The target is a polysaccharide deacetylase from Corynebacterium.

Target sequence: MRRTRFFTHSLAALTLAVSTALPSVATAAELPKLPAPGIPAPQLQVPADVRKEIDRIEEDAYNALPKELQNNPIFAGSSRPQAPRSKDKKKPSAKDNKQGADKHHKSNQHSQSVADAACSNCVAVTYDDGPGELTAQVLDTLKAKDAHASFMVLAPKAYAHPELLRRMKAEGHTVGNHTATHPELDKLPAGQVDGEIKAGAAAIKAATGDSPRWLRPPYGATNNTVYKAAQANGQAQALWSVDTLDWKDRNTDHVCRAAVDGAQPGAIILMHDIHPTTVAATDCVIDGLRAKGLEPVSLDRLIPNPEAGRQYLNR

The site combines a stretch near the N-terminus with a patch farther along the chain, and the starting design was a 68-residue helical minibinder spanning both.

Starting binder: MLEEFLRRLPAELRAMILAEVERSPSISAERKRRVWAESPDPLVGNADDIRHDPALFEAMRRVIRAAQ

The first part of the site runs from the target's loop around L44 into the helix carrying I54 and E58, and the second centres on P156, Y159 and T181. All structures and binding outcomes here are computer predictions, not measurements. Each step was made on the baseline, meaning the best design up to that point.

## Step 1: L9→M

With L9→M, in the loop between the binder's first two helices, predicted affinity fell below the baseline. Both side chains packed against target L44, and binder R23 even gained a hydrogen bond to the backbone of target Y159. The contacts don't explain the decline, though branched leucine may fill this space better than flexible methionine.

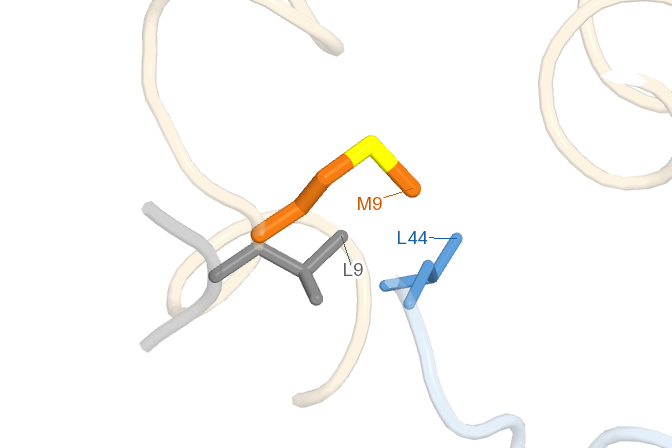
L9→M beside target L44, with the old side chain gray, the new one orange and target residues blue. Throughout, dashed lines are the polar contacts of just the one model drawn; the text goes by what most predictions agree on, which may be fewer bonds.

## Step 2: P25→I and A67→L

Together, P25→I and A67→L were predicted to strongly disfavor complex formation. The variant had no reliable placement on the target. P25, in a loop, had made no lasting contact, while A67 in helix 5 had packed on target L44 and shared a backbone hydrogen bond with it. Leucine may have crowded that close approach, or losing proline may have loosened the fold; the two cannot be separated.

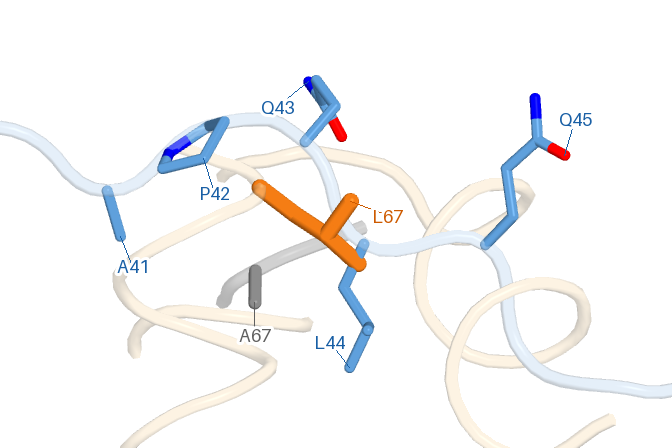
A67→L overlaid on the baseline pose, beside target A41 through Q45.

## Step 3: M16→L

The M16→L variant was predicted to bind more tightly and became the baseline. From helix 2, methionine had only grazed target L34, whereas leucine packed against target P35 and Y159. Leucine suits a helix, and its compact branched end probably sat better against those two rings.

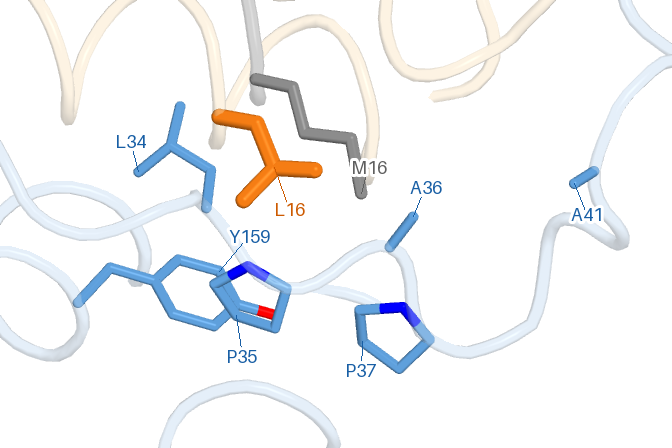
M16→L among target L34, P35, P37 and Y159.

## Step 4: P10→Y

P10→Y brought a large drop in predicted affinity, and no convincing complex emerged. P10 had no persistent target contact to lose. It lies in the loop just before helix 2, so my guess is that its rigid ring set the turn, or that tyrosine was too bulky there.

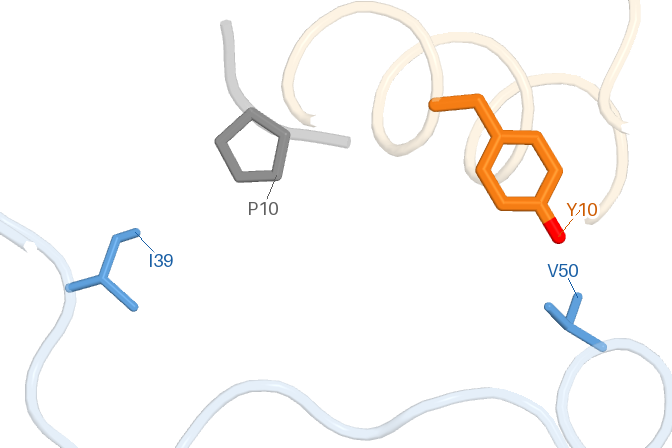
P10→Y superposed on the baseline pose, with target I39 and V50.

## Step 5: A15→R

In the modelling, A15→R weighed heavily against complex formation. Alanine in helix 2 had packed directly on target P156, and with arginine the binding position became uncertain. A methyl group lets a helix lie close against a proline ring, probably leaving no room for a long, charged side chain.

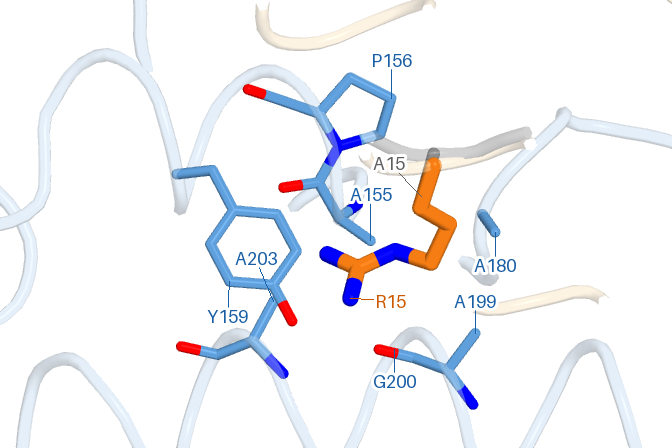
A15→R placed on the baseline pose, near target P156, Y159 and A199.

## Step 6: E12→P and W36→F

The variant carrying E12→P and W36→F was predicted to bind far less tightly than the baseline. It had no dependable pose. E12 in helix 2 had rested against target P37, and W36 in helix 3 had spanned target L154, P156, K157, T181 and H182. Phenylalanine offers less surface than tryptophan, and proline can distort a helix, so either mutation or both could have been responsible.

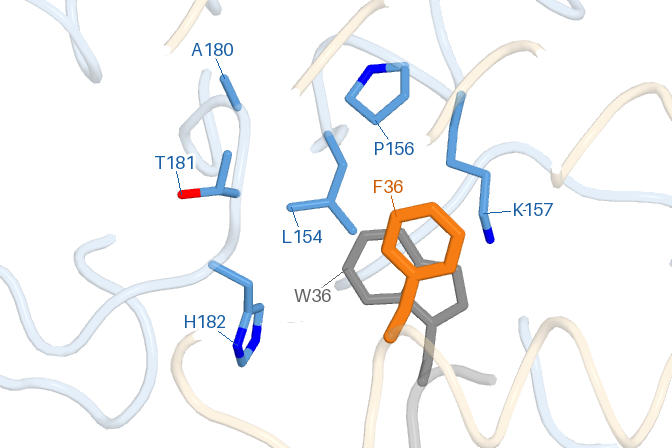
W36→F with target L154, P156, K157, T181 and H182.

## Step 7: A11→V and I64→V

Predicted affinity improved with A11→V and I64→V, and both were carried forward. In helix 2, A11 had touched target G195 and E196; valine kept G195 and reached A199, small residues that leave room for a slightly larger nonpolar partner. Position 64, in helix 5, packed on target L44 before and after. The binder also shifted, and its R14 lost packing on T181 and a salt bridge to E196. Neither valine can be credited alone.

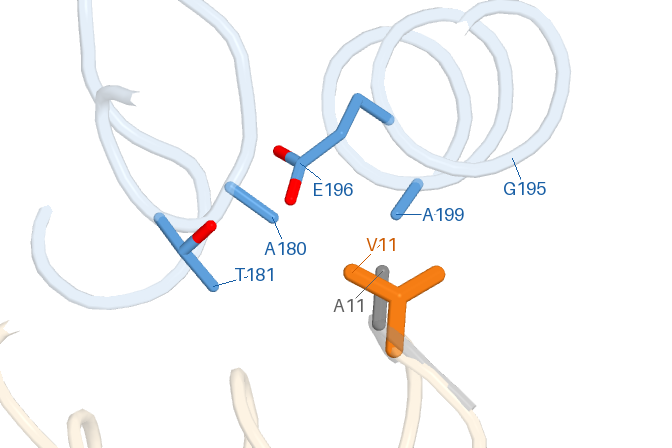
A11→V near target G195, E196 and A199.

## Step 8: R23→F

R23→F was predicted to disfavor complex formation. The helix 2 arginine had packed on target A160 and hydrogen-bonded to the backbone of Y159. Phenylalanine cannot make that bond and only brushed A160, and as the binder moved, its A15 came off target P156. The position seems to reward a long side chain with a donor at its tip.

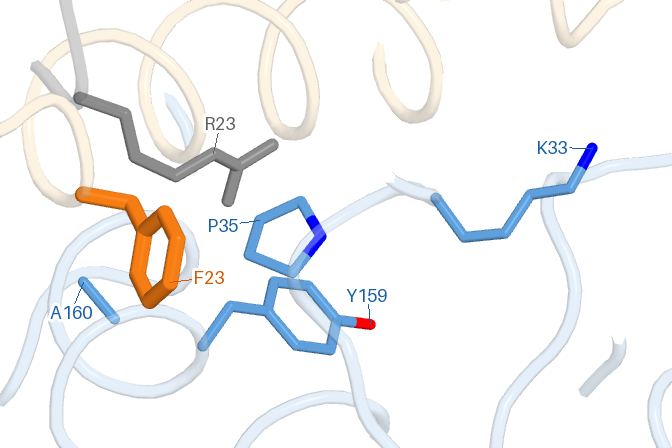
R23→F beside target Y159 and A160.

## Step 9: L9→R

The L9→R variant was expected to bind less tightly than the baseline. Arginine gave up the loop's contact with target L44 and found no stable replacement. In the shifted pose, binder V64 gained target I54, but F5 lost L44, L16 lost P35 and F57 lost I54. A charge is a poor match for L44, and since methionine also fared worse, leucine's shape probably mattered as well as its hydrophobicity.

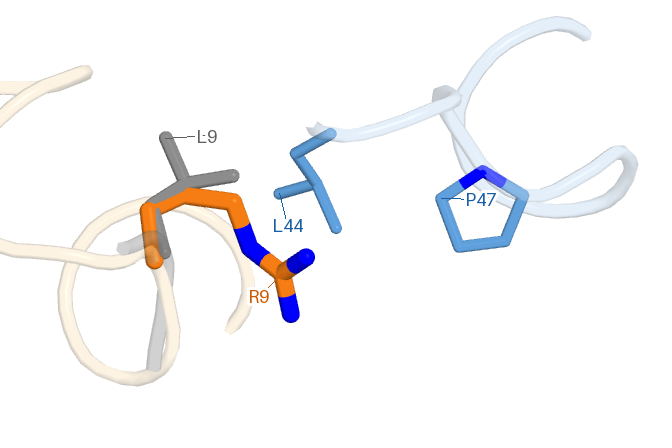
L9→R with target L44 and P47.

## Step 10: R65→E

R65→E left predicted affinity about level with the baseline and was not kept. The helix 5 arginine had no consistent partner in that model, while glutamate formed a salt bridge with target R51, and a shift brought binder P10 against target P42. An exposed ion pair often gains little over being solvated, which may be why this one added nothing evident.

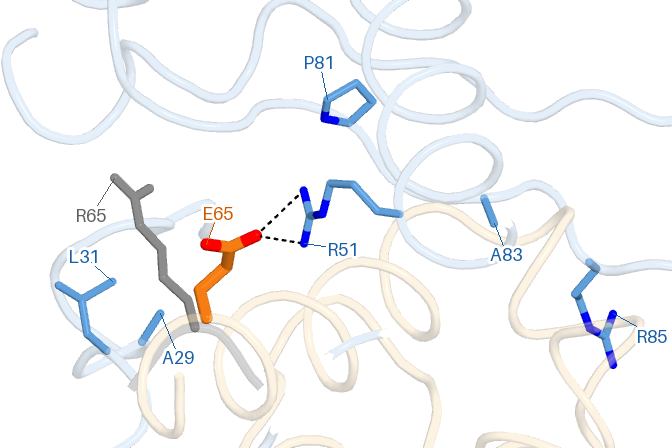
R65→E with target R51, P81, A83 and R85.

## Step 11: G45→A

G45→A was predicted to favor complex formation and joined the baseline. Neither residue at this helix 4 position held a contact with the target. The pose changed, however, and binder F5 in helix 1 moved from target L44, V46 and P47 onto E53, I54 and I57. Alanine may have stiffened helix 4 and so helped indirectly, but the contacts don't establish that.

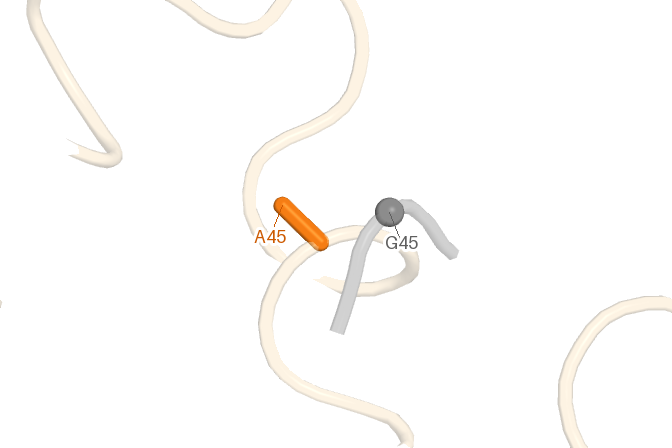
G45→A with the old binder laid onto the new pose and no target residue close enough to draw.

## Step 12: R14→M

The R14→M variant was predicted to bind more weakly. In helix 2, methionine packed on target T181, which arginine had only skimmed, and binder P42 also reached T181. But the accompanying shift pulled binder F5 off target I57, E12 off L44 and A19 off Y159. The local gain apparently did not pay for the packing lost elsewhere.

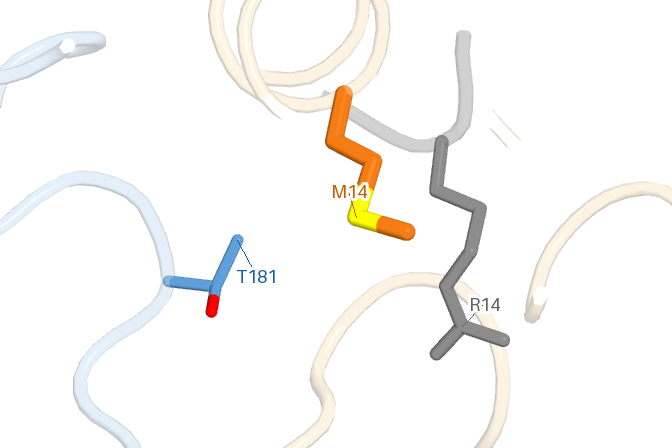
R14→M beside target T181.

## Step 13: E12→M and L16→Y

With E12→M and L16→Y, both in helix 2, predicted affinity hardly departed from the baseline, and neither was retained. Position 12 traded target L44 for A199. Tyrosine kept leucine's contact with target Y159, added L34, P35 and P37, and hydrogen-bonded to the P35 backbone. Meanwhile, binder L2 gained target V50, and F5 slid from E53, I54 and I57 to Q45 and V46. Gains and losses may have cancelled, but neither mutation was tested alone.

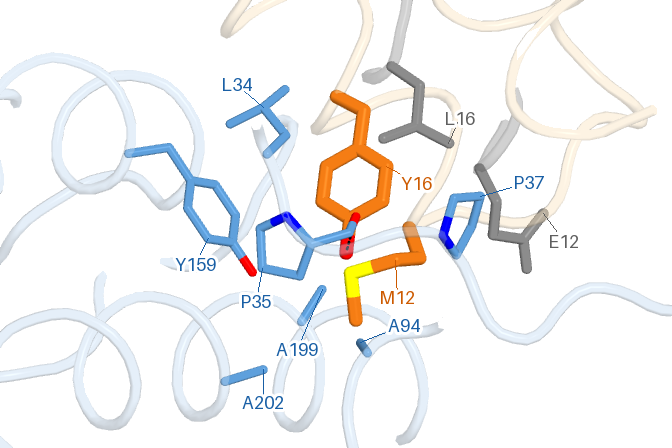
L16→Y and E12→M with target L34, P35, P37, Y159 and A199.

## Step 14: Q68→A

Q68→A was predicted to leave complex formation essentially unaffected and was not adopted. The C-terminal glutamine had packed on target V46 and R51 and hydrogen-bonded to R51; alanine made only glancing contact with R51. The binder shifted, and its R61 lost a hydrogen bond to target S78. These interactions, perhaps too exposed or mobile, seem to have contributed little.

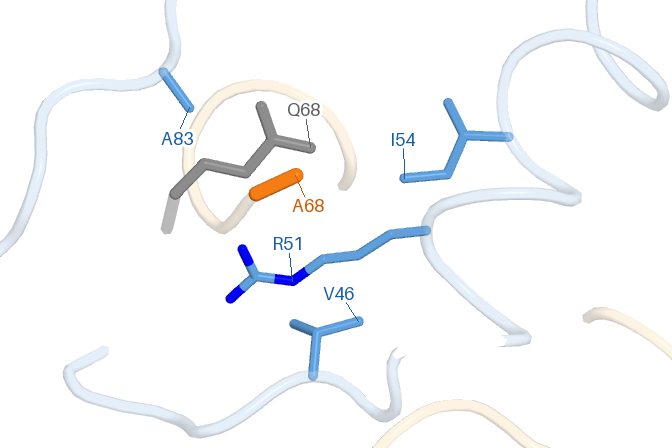
Q68→A with target V46, R51, I54 and A83.

## The overall best design

The best design came from step 11 and carried A11→V, M16→L, G45→A and I64→V. It was predicted to bind far better than the start, with a confidently modelled interface.

Final binder: MLEEFLRRLPVELRALILAEVERSPSISAERKRRVWAESPDPLVANADDIRHDPALFEAMRRVVRAAQ

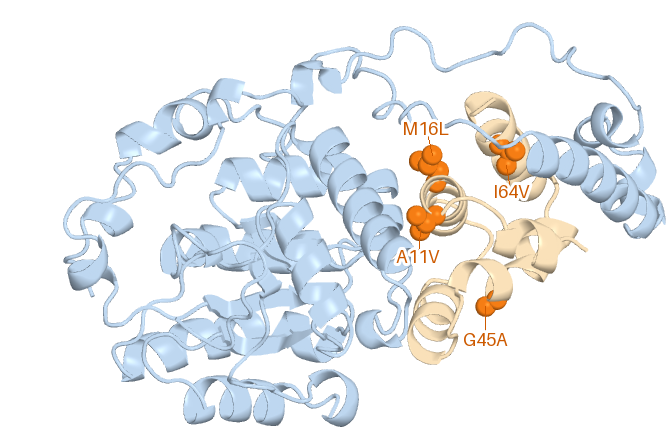
The final complex, with the target pale blue, the binder pale orange and side chains that differ from the start as orange spheres.

## What the target wants

The predictions favor close, mostly nonpolar packing on both parts of the site. On the patch around target P156 and Y159, that means small residues at binder 15 and 19, leucine at 16 and 18, and arginine at 23 to reach the Y159 backbone. Binder W36 covers target L154, P156, K157, T181 and H182, and V11 meets G195 and A199, though both positions were only varied in pairs.

On the other part, binder E12, L13 and A67 pack against target L44, F5 and V64 meet I54, and F57 lies on E58 and A61. Salt bridges join binder R8 to target D49, R33 to E133, R61 to E58, and R65 to D55 and E58, but their value is largely untested, and 65 tolerated either charge, much as 68 tolerated alanine. The models also prefer leucine at 9, proline at 10 and alanine over glycine at 45, probably in part for the binder's own shape.

They argue against arginine at 15, tyrosine at 10, phenylalanine at 23, methionine at 14, and methionine or arginine at 9. The pairs P25→I with A67→L and E12→P with W36→F are also best avoided. More broadly, a new contact was no guarantee of better predicted binding, especially when the binder shifted and gave up packing elsewhere.